# Designing a minibinder for an HPt domain-containing protein

The target is an HPt domain-containing protein from Eubacteriales.

Target sequence: MITKEFCDEWDGVGLNVKDMIEHFMDSESMFLKYLYKFFDSADSVVLELTSAAEREDYQQMLFSAHALKGLAGNIGLNGVFLPAKKIVDDIRSGDHSQCGEEFRKLQENYYKAAGIAKKYKQA

Starting minibinder: GMEHVFELIAKLRKAADEAEKAGKSKEEAFNAFQKIMKEELKKNYTPALKDAAHALISDLRQILHGADPEEFYDMVRKALDKAEEEAKKLS

A model of the two together, with the target as the first chain:
Amino acid sequence: MITKEFCDEWDGVGLNVKDMIEHFMDSESMFLKYLYKFFDSADSVVLELTSAAEREDYQQMLFSAHALKGLAGNIGLNGVFLPAKKIVDDIRSGDHSQCGEEFRKLQENYYKAAGIAKKYKQA
Amino acid sequence: GMEHVFELIAKLRKAADEAEKAGKSKEEAFNAFQKIMKEELKKNYTPALKDAAHALISDLRQILHGADPEEFYDMVRKALDKAEEEAKKLS
Repeated sequence: MITKEFCDEWDGVGLNVKDMIEHFMDSESMFLKYLYKFFDSADSVVLELTSAAEREDYQQMLFSAHALKGLAGNIGLNGVFLPAKKIVDDIRSGDHSQCGEEFRKLQENYYKAAGIAKKYKQA
Repeated sequence: GMEHVFELIAKLRKAADEAEKAGKSKEEAFNAFQKIMKEELKKNYTPALKDAAHALISDLRQILHGADPEEFYDMVRKALDKAEEEAKKLS
């Protein structure tokens, strides 16, 4: 169910719903299927990234952020995709200085997005 | 019913090969793949073609955003191989 409220909430985490439906062959049902499927896969990856960030294990952060980059990018969830990409790029260049802050942005946006998904999946 | 699915896969494989030879970015190549899928669904719509196109676009988007440029085309071809194997099982 694609209402203005639905679109506005997803905009708040950097997901342009109308744009993404276009990228999913103009199919609302296809986009929603893969949007909700993202959370089935992403929870474990976010938990792994969280643990790695707490330990400052940058090799594991790179691995988990790289996986999350692909998953989030698929559905256009930029609130998660962009911090994940930044973590990957920074660690690959030997720069760990922003990883904690980018992780906190990612975590905040992920759980906000998960809350939106739960709200509308149950409706 | 699967003939249009195999035709789509063949067209995407040719497009990937041509884009790689032309030095296209992964974004440019993906736009071409998406255009091909939209056109084929308009011309030859079947439920099987829709299902195959939907699975491919999801896989190709994940590759677009996750893959490094040097591995992009190889990963695209692997996704097409997977789609072809799945189509053979259903035919």

All structures and binding effects described here come from computation, and none has been measured.

## Binder helices 2 and 3

The starting design has no reliably modelled binding position, so its Gln34 (helix 2) and His54 (helix 3) have no assignable partners. What happens with Q34R and H54F?

The variant ranks far better and becomes the reference, the design on which later substitutions are made and judged. Phe54 nestles against the target's Phe24, Met25, Ser27 and Met30, while Arg34 grazes target Glu22 and His23. A phenyl ring plausibly suits this largely nonpolar patch, although the substitutions share the credit.

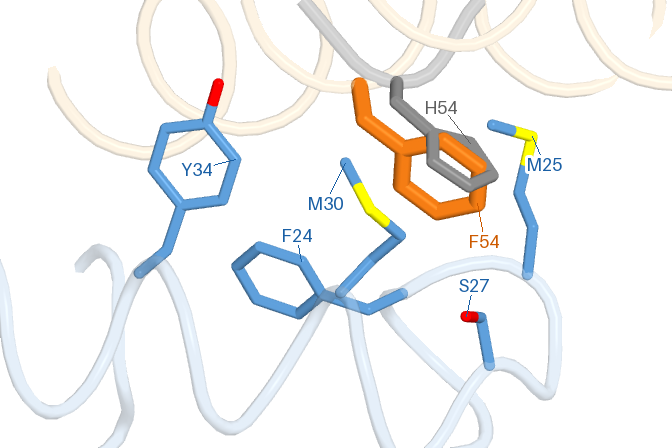
H54F beside target Phe24, Met25, Ser27, Met30 and Tyr34, with the old side chain gray, the new one orange and the target's residues blue. The close-ups each come from a single predicted structure, whose polar contacts are dashed; the description keeps to bonds found in a majority of the models.

## Around target Gly70 and Asn74

In helix 3, binder Arg61 lies against target His23, Phe24 and Asn74 and hydrogen-bonds to the backbone of Gly73 and Asn74. Its neighbor Gln62 rests on target Gly70 and Leu71. How do R61L and Q62F fare together?

They are predicted to weaken binding greatly. Leu61 keeps only target His23 and Phe24, and Phe62 only Gly70. The lost hydrogen bonds may matter, as may the bond from binder Gly66 to target His66, which also disappears.

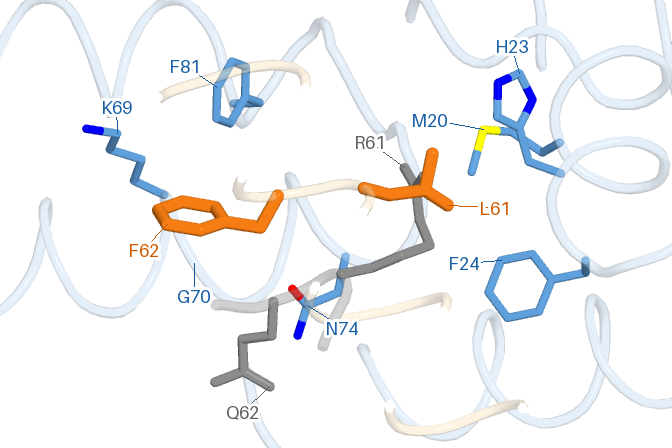
R61L and Q62F with target Met20, His23, Phe24, Lys69, Gly70, Asn74 and Phe81.

What does R61F do alone, replacing the arginine that spans target His23, Phe24, Gly73 and Asn74?

It ranks worse. The ring meets target Met20 and His23 but cannot hydrogen-bond. Farther along, binder His65, Gly66 and Asp68 lose contacts with target Gly73, His66 and Arg92, respectively, suggesting that Arg61 helps seat this end of the helix.

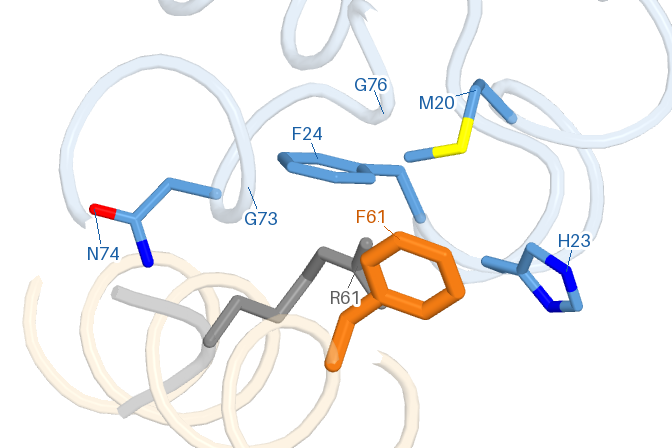
R61F with target Met20, His23, Phe24, Gly73, Asn74 and Gly76.

Binder Leu41, in helix 2, touches target Met25. What if L41K accompanies R61Q, which replaces the arginine bonded to the target's Gly73 and Asn74 backbone?

This variant is a much poorer predicted binder. Lys41 keeps the Met25 contact, bonds to that residue's backbone and forms a salt bridge with target Asp26. Gln61 hydrogen-bonds to target Asn74 but loses His23, Phe24 and Gly73. Polarity without arginine's reach may be insufficient, though Lys41 could also be responsible.

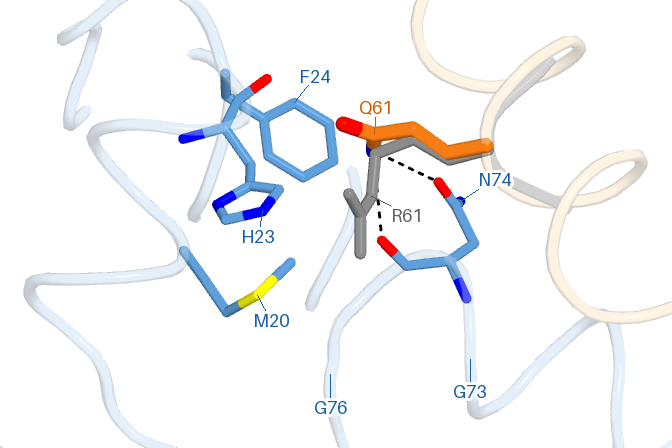
R61Q with target Met20, His23, Phe24, Gly73, Asn74 and Gly76.

Also in helix 3, binder Ala55 brushes target Tyr34, and binder His65 sits against target Gly73 and Phe81. What follows from A55L with H65N?

The pair ranks far worse, and the binder can no longer be placed reliably. Leucine might crowd a tight spot, or asparagine might cover less surface than histidine, but there are no dependable contacts to check.

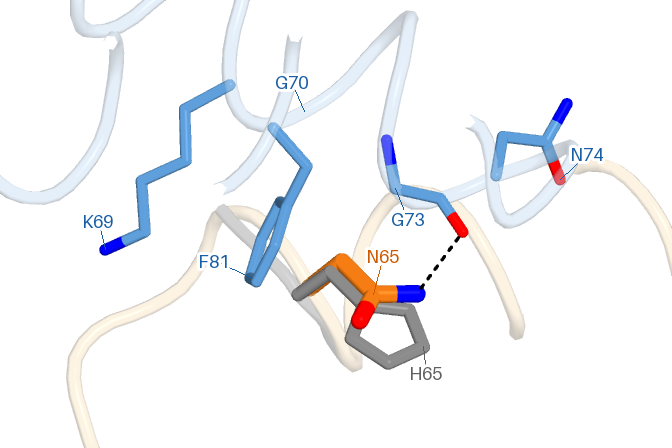
H65N with target Lys69, Gly70, Gly73, Asn74 and Phe81.

Binder Glu71, in helix 4, has no lasting partner on the target. How does E71V do alongside R61L, at the position that links target His23 and Phe24 to Gly73 and Asn74?

The variant is predicted to bind much worse. Val71 stays off the interface, while Leu61 retains only target His23 and Phe24. Binder His65, Gly66 and Asp68 lose the same contacts as with R61F, making position 61 the likelier cause.

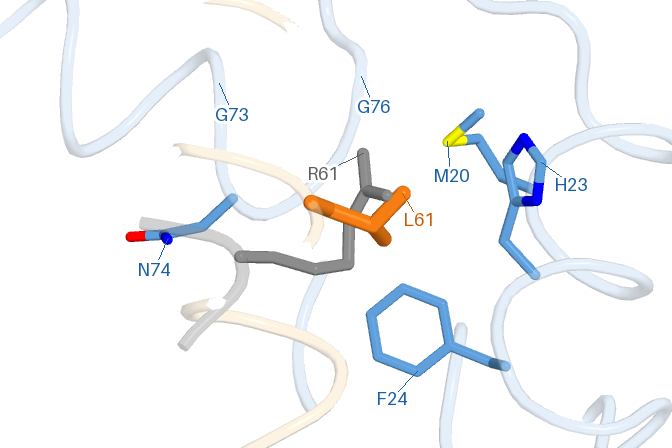
R61L with target Met20, His23, Phe24, Gly73, Asn74 and Gly76.

## Around target Met25

Binder Met37, in helix 2, only skims target Met25. What is the effect of M37I?

It is predicted to strengthen binding, and this variant becomes the reference. Ile37 makes fuller contact with Met25, although binder Leu41 and Ile57 lose theirs. The stiffer, branched side chain may give the flexible target methionine a better-defined nonpolar surface.

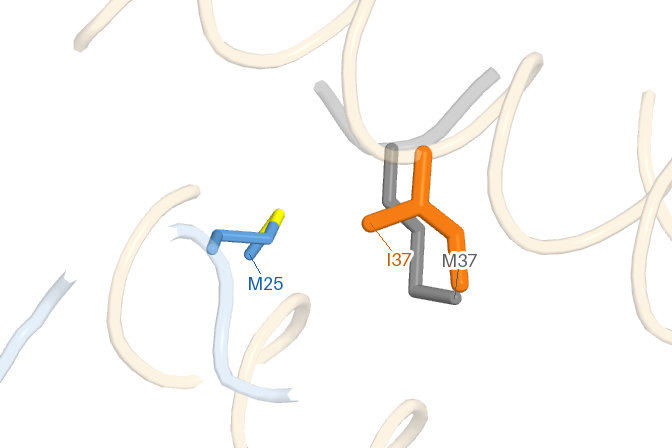
M37I beside target Met25.

Binder Lys38, next along helix 2, also skims target Met25. What comes of K38R plus R61A, which truncates the side chain reaching target His23, Phe24, Gly73 and Asn74?

The combination ranks far worse. Arg38 leans on target Met25 and pairs with Asp26, but Ala61 touches only Asn74. Given the other results at position 61, the missing arginine probably outweighs any benefit from the new salt bridge.

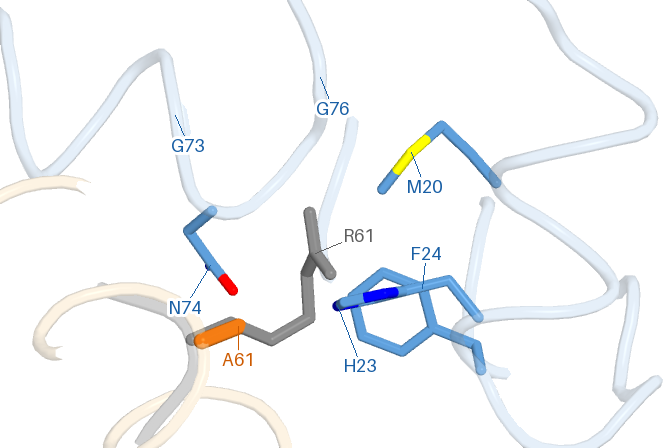
R61A with target Met20, His23, Phe24, Gly73, Asn74 and Gly76.

## Near target Met30 and Lys33

Binder Asp51, in helix 3, makes no consistent target contact. Does D51E change anything?

The ranking is essentially unchanged, so the reference stays. Glutamate, one carbon longer, forms a salt bridge with target Lys33. Such pairs often bring little net gain, perhaps here too, because water already stabilizes both charges.

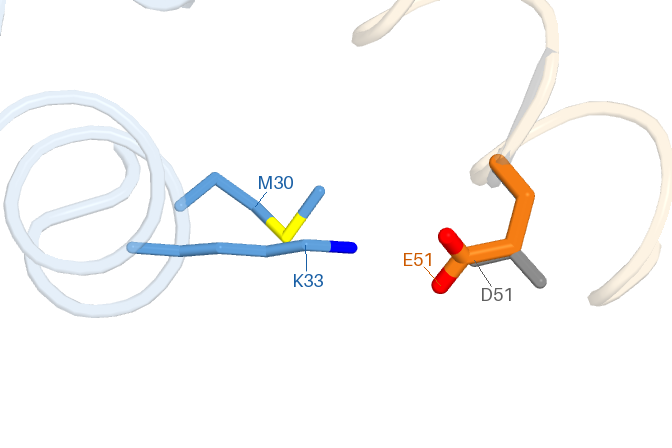
D51E near target Met30 and Lys33.

What if D51E is combined with Y45Q, in the binder loop before helix 3, where neither original residue steadily touches the target?

This variant is a better predicted binder, and both substitutions enter the reference. Glu51 again pairs with target Lys33, while Gln45 has no steady partner. Binder Ile57 regains target Met25, and binder Lys50 eases away from target Met30. Since D51E alone was neutral, the gain seems to need Y45Q, alone or in combination, through an effect the contacts do not clearly explain.

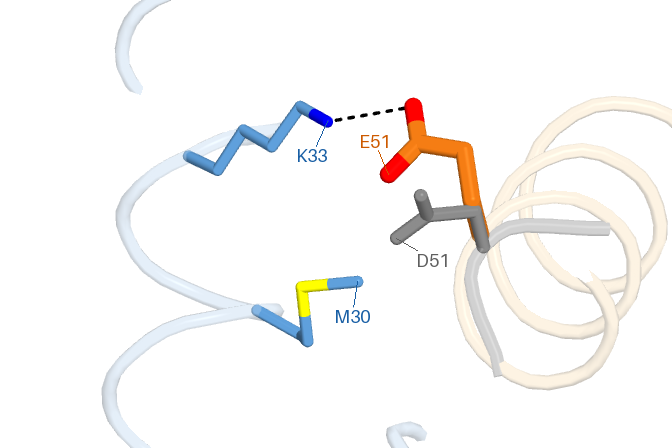
D51E near target Met30 and Lys33, in the variant that also carries Y45Q.

## The target face from Phe24 to Tyr34

Binder Phe54 covers target Phe24, Met25, Ser27 and Met30. One turn along, binder Ser58 touches target Tyr34 and hydrogen-bonds to Asn74. How do F54V and S58L fare?

Together they are predicted to be very harmful. Val54 loses target Ser27. Leu58 contacts target Phe24, Tyr34 and Asn74, bonding to the last through its own backbone, while binder Ile57 and Arg61 lose Phe24. Valine may underfill the patch, or leucine may push its neighbors aside.

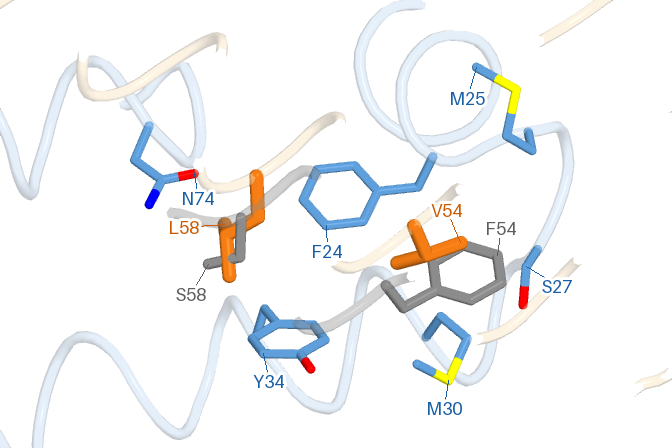
F54V and S58L with target Phe24, Met25, Ser27, Met30, Tyr34 and Asn74.

Binder Gly66, late in helix 3, hydrogen-bonds through its backbone to target His66. What happens when G66Q joins F54Y, which adds a hydroxyl to the ring lying against target Phe24, Met25, Ser27 and Met30?

The variant ranks far worse. Tyr54 keeps only target Met30, suggesting that the hydroxyl fits poorly. Gln66 preserves the backbone bond and presses against target His66 and Gly70, while binder Gln62 loses target Leu71 and gains Asn74. Either substitution could account for the drop.

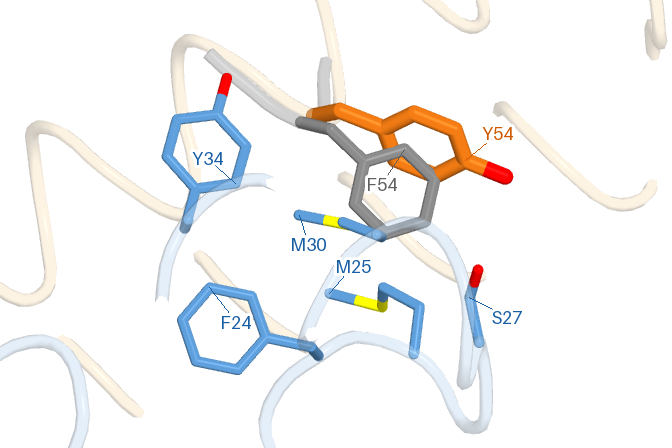
F54Y with target Phe24, Met25, Ser27, Met30 and Tyr34.

## Across the interface, from target Glu22 to Asn74

In the reference, binder Arg34 hydrogen-bonds to the backbone of target Glu22. What does the reversal R34Q do?

It is predicted to weaken binding sharply. Gln34 merely grazes target His23, and binder Ile37 loses target Met25. This supports a role for Q34R in the first variant's gain, without establishing that the hydrogen bond is the reason.

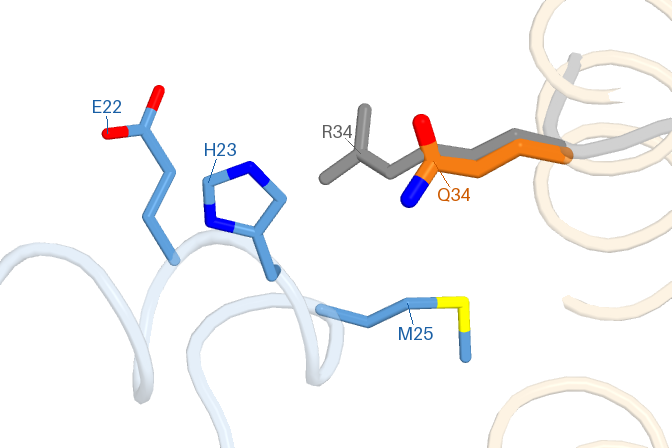
R34Q with target Glu22, His23 and Met25.

Binder Gly66 meets target His66 through its backbone alone. What about G66L by itself?

The variant is a far poorer predicted binder. Leu66 keeps the bond and adds contact with target His66 and Gly70, but binder Arg34, Arg61 and Gln62 lose target Glu22, Phe24 and Leu71, respectively. As with Gln66, a side chain here may wedge apart surfaces that glycine lets approach closely.

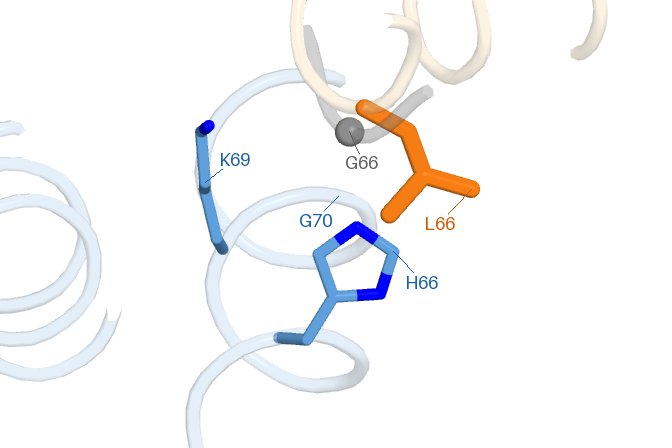
G66L with target His66, Lys69 and Gly70.

Binder Lys50, in helix 3, now has only slight contact with target Met30. Does K50Q matter?

It is predicted to be harmless but brings no gain, and is not kept. Gln50 has no steady partner, consistent with a peripheral position whose charge contributes little.

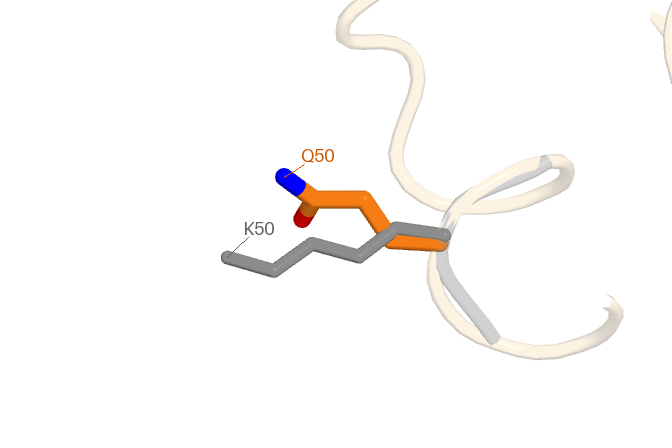
K50Q, with no target residue close enough to be drawn.

Binder Glu51 pairs with target Lys33, while binder Ser58 touches target Tyr34 and bonds to Asn74. What follows from E51S with S58N?

The variant ranks far worse, and its position on the target becomes uncertain. Because the salt bridge added little by itself, suspicion falls on Asn58, which like leucine may be too large, though neither was tested alone.

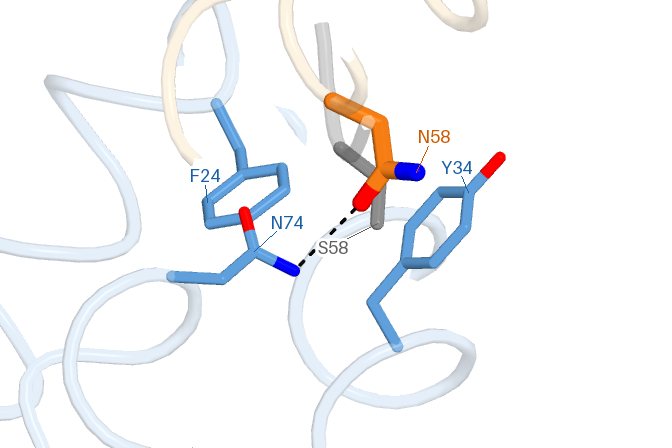
S58N with target Phe24, Tyr34 and Asn74.

How does R34L fare, replacing the binder arginine that bonds to target Glu22's backbone?

It ranks about the same, and Arg34 stays. Leu34 has no lasting target contact, and binder Leu41 takes over from Ile37 against target Met25. The Glu22 bond therefore appears dispensable, and the contacts do not explain why leucine is tolerated when glutamine is not.

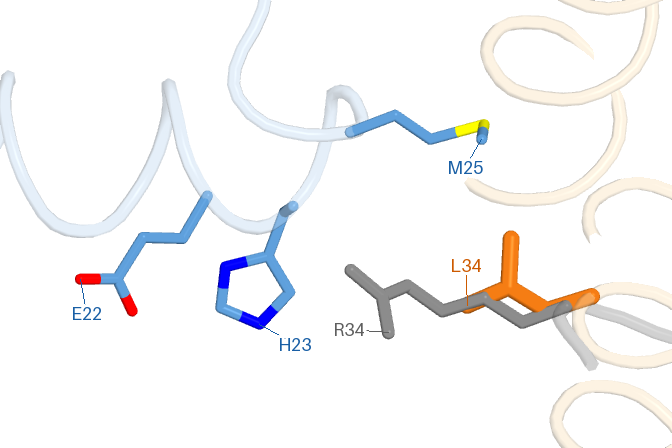
R34L with target Glu22, His23 and Met25.

## What the target wants

The best design carries Q34R, M37I, Y45Q, D51E and H54F. It ranks far better than the start and has a confidently predicted interface.

Final sequence: GMEHVFELIAKLRKAADEAEKAGKSKEEAFNAFRKIIKEELKKNQTPALKEAAFALISDLRQILHGADPEEFYDMVRKALDKAEEEAKKLS

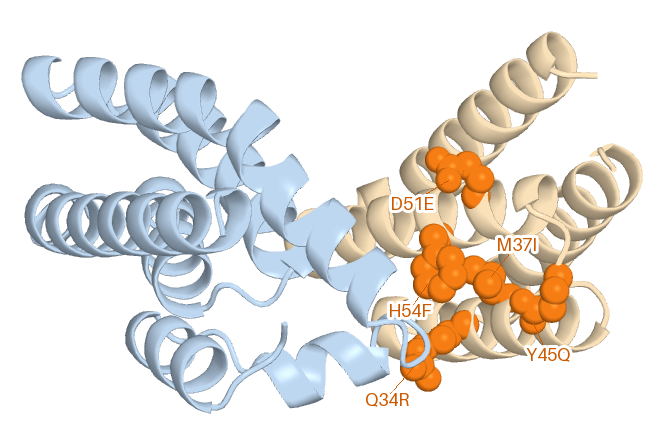
The whole final complex, with the target pale blue, the binder pale orange and side chains that differ from the start as orange spheres.

The predictions favor an interface carried mainly by binder helix 3. Phe54 and Ile57 supply nonpolar cover for target Phe24 and Met25, supported by Ile37 from helix 2. Arg61 combines long reach with hydrogen bonds to the target's Gly73 and Asn74 backbone, and every variant replacing it ranks worse. Glycine is favored at binder position 66, and small, polar serine appears to suit 58. Binder Gln62 and His65 rest on the target's Gly70 to Gly73 stretch, and Asp68 pairs with target Arg92, though their individual worth is untested.

At the binder's edges, the predictions favor arginine or leucine over glutamine at 34, favor Gln45 together with Glu51, and accept lysine or glutamine at 50. They argue against added bulk at 66 and, less certainly because the substitutions came in pairs, against larger residues at 58 and valine or tyrosine at 54. New salt bridges should not be expected to make up for disturbing these central contacts.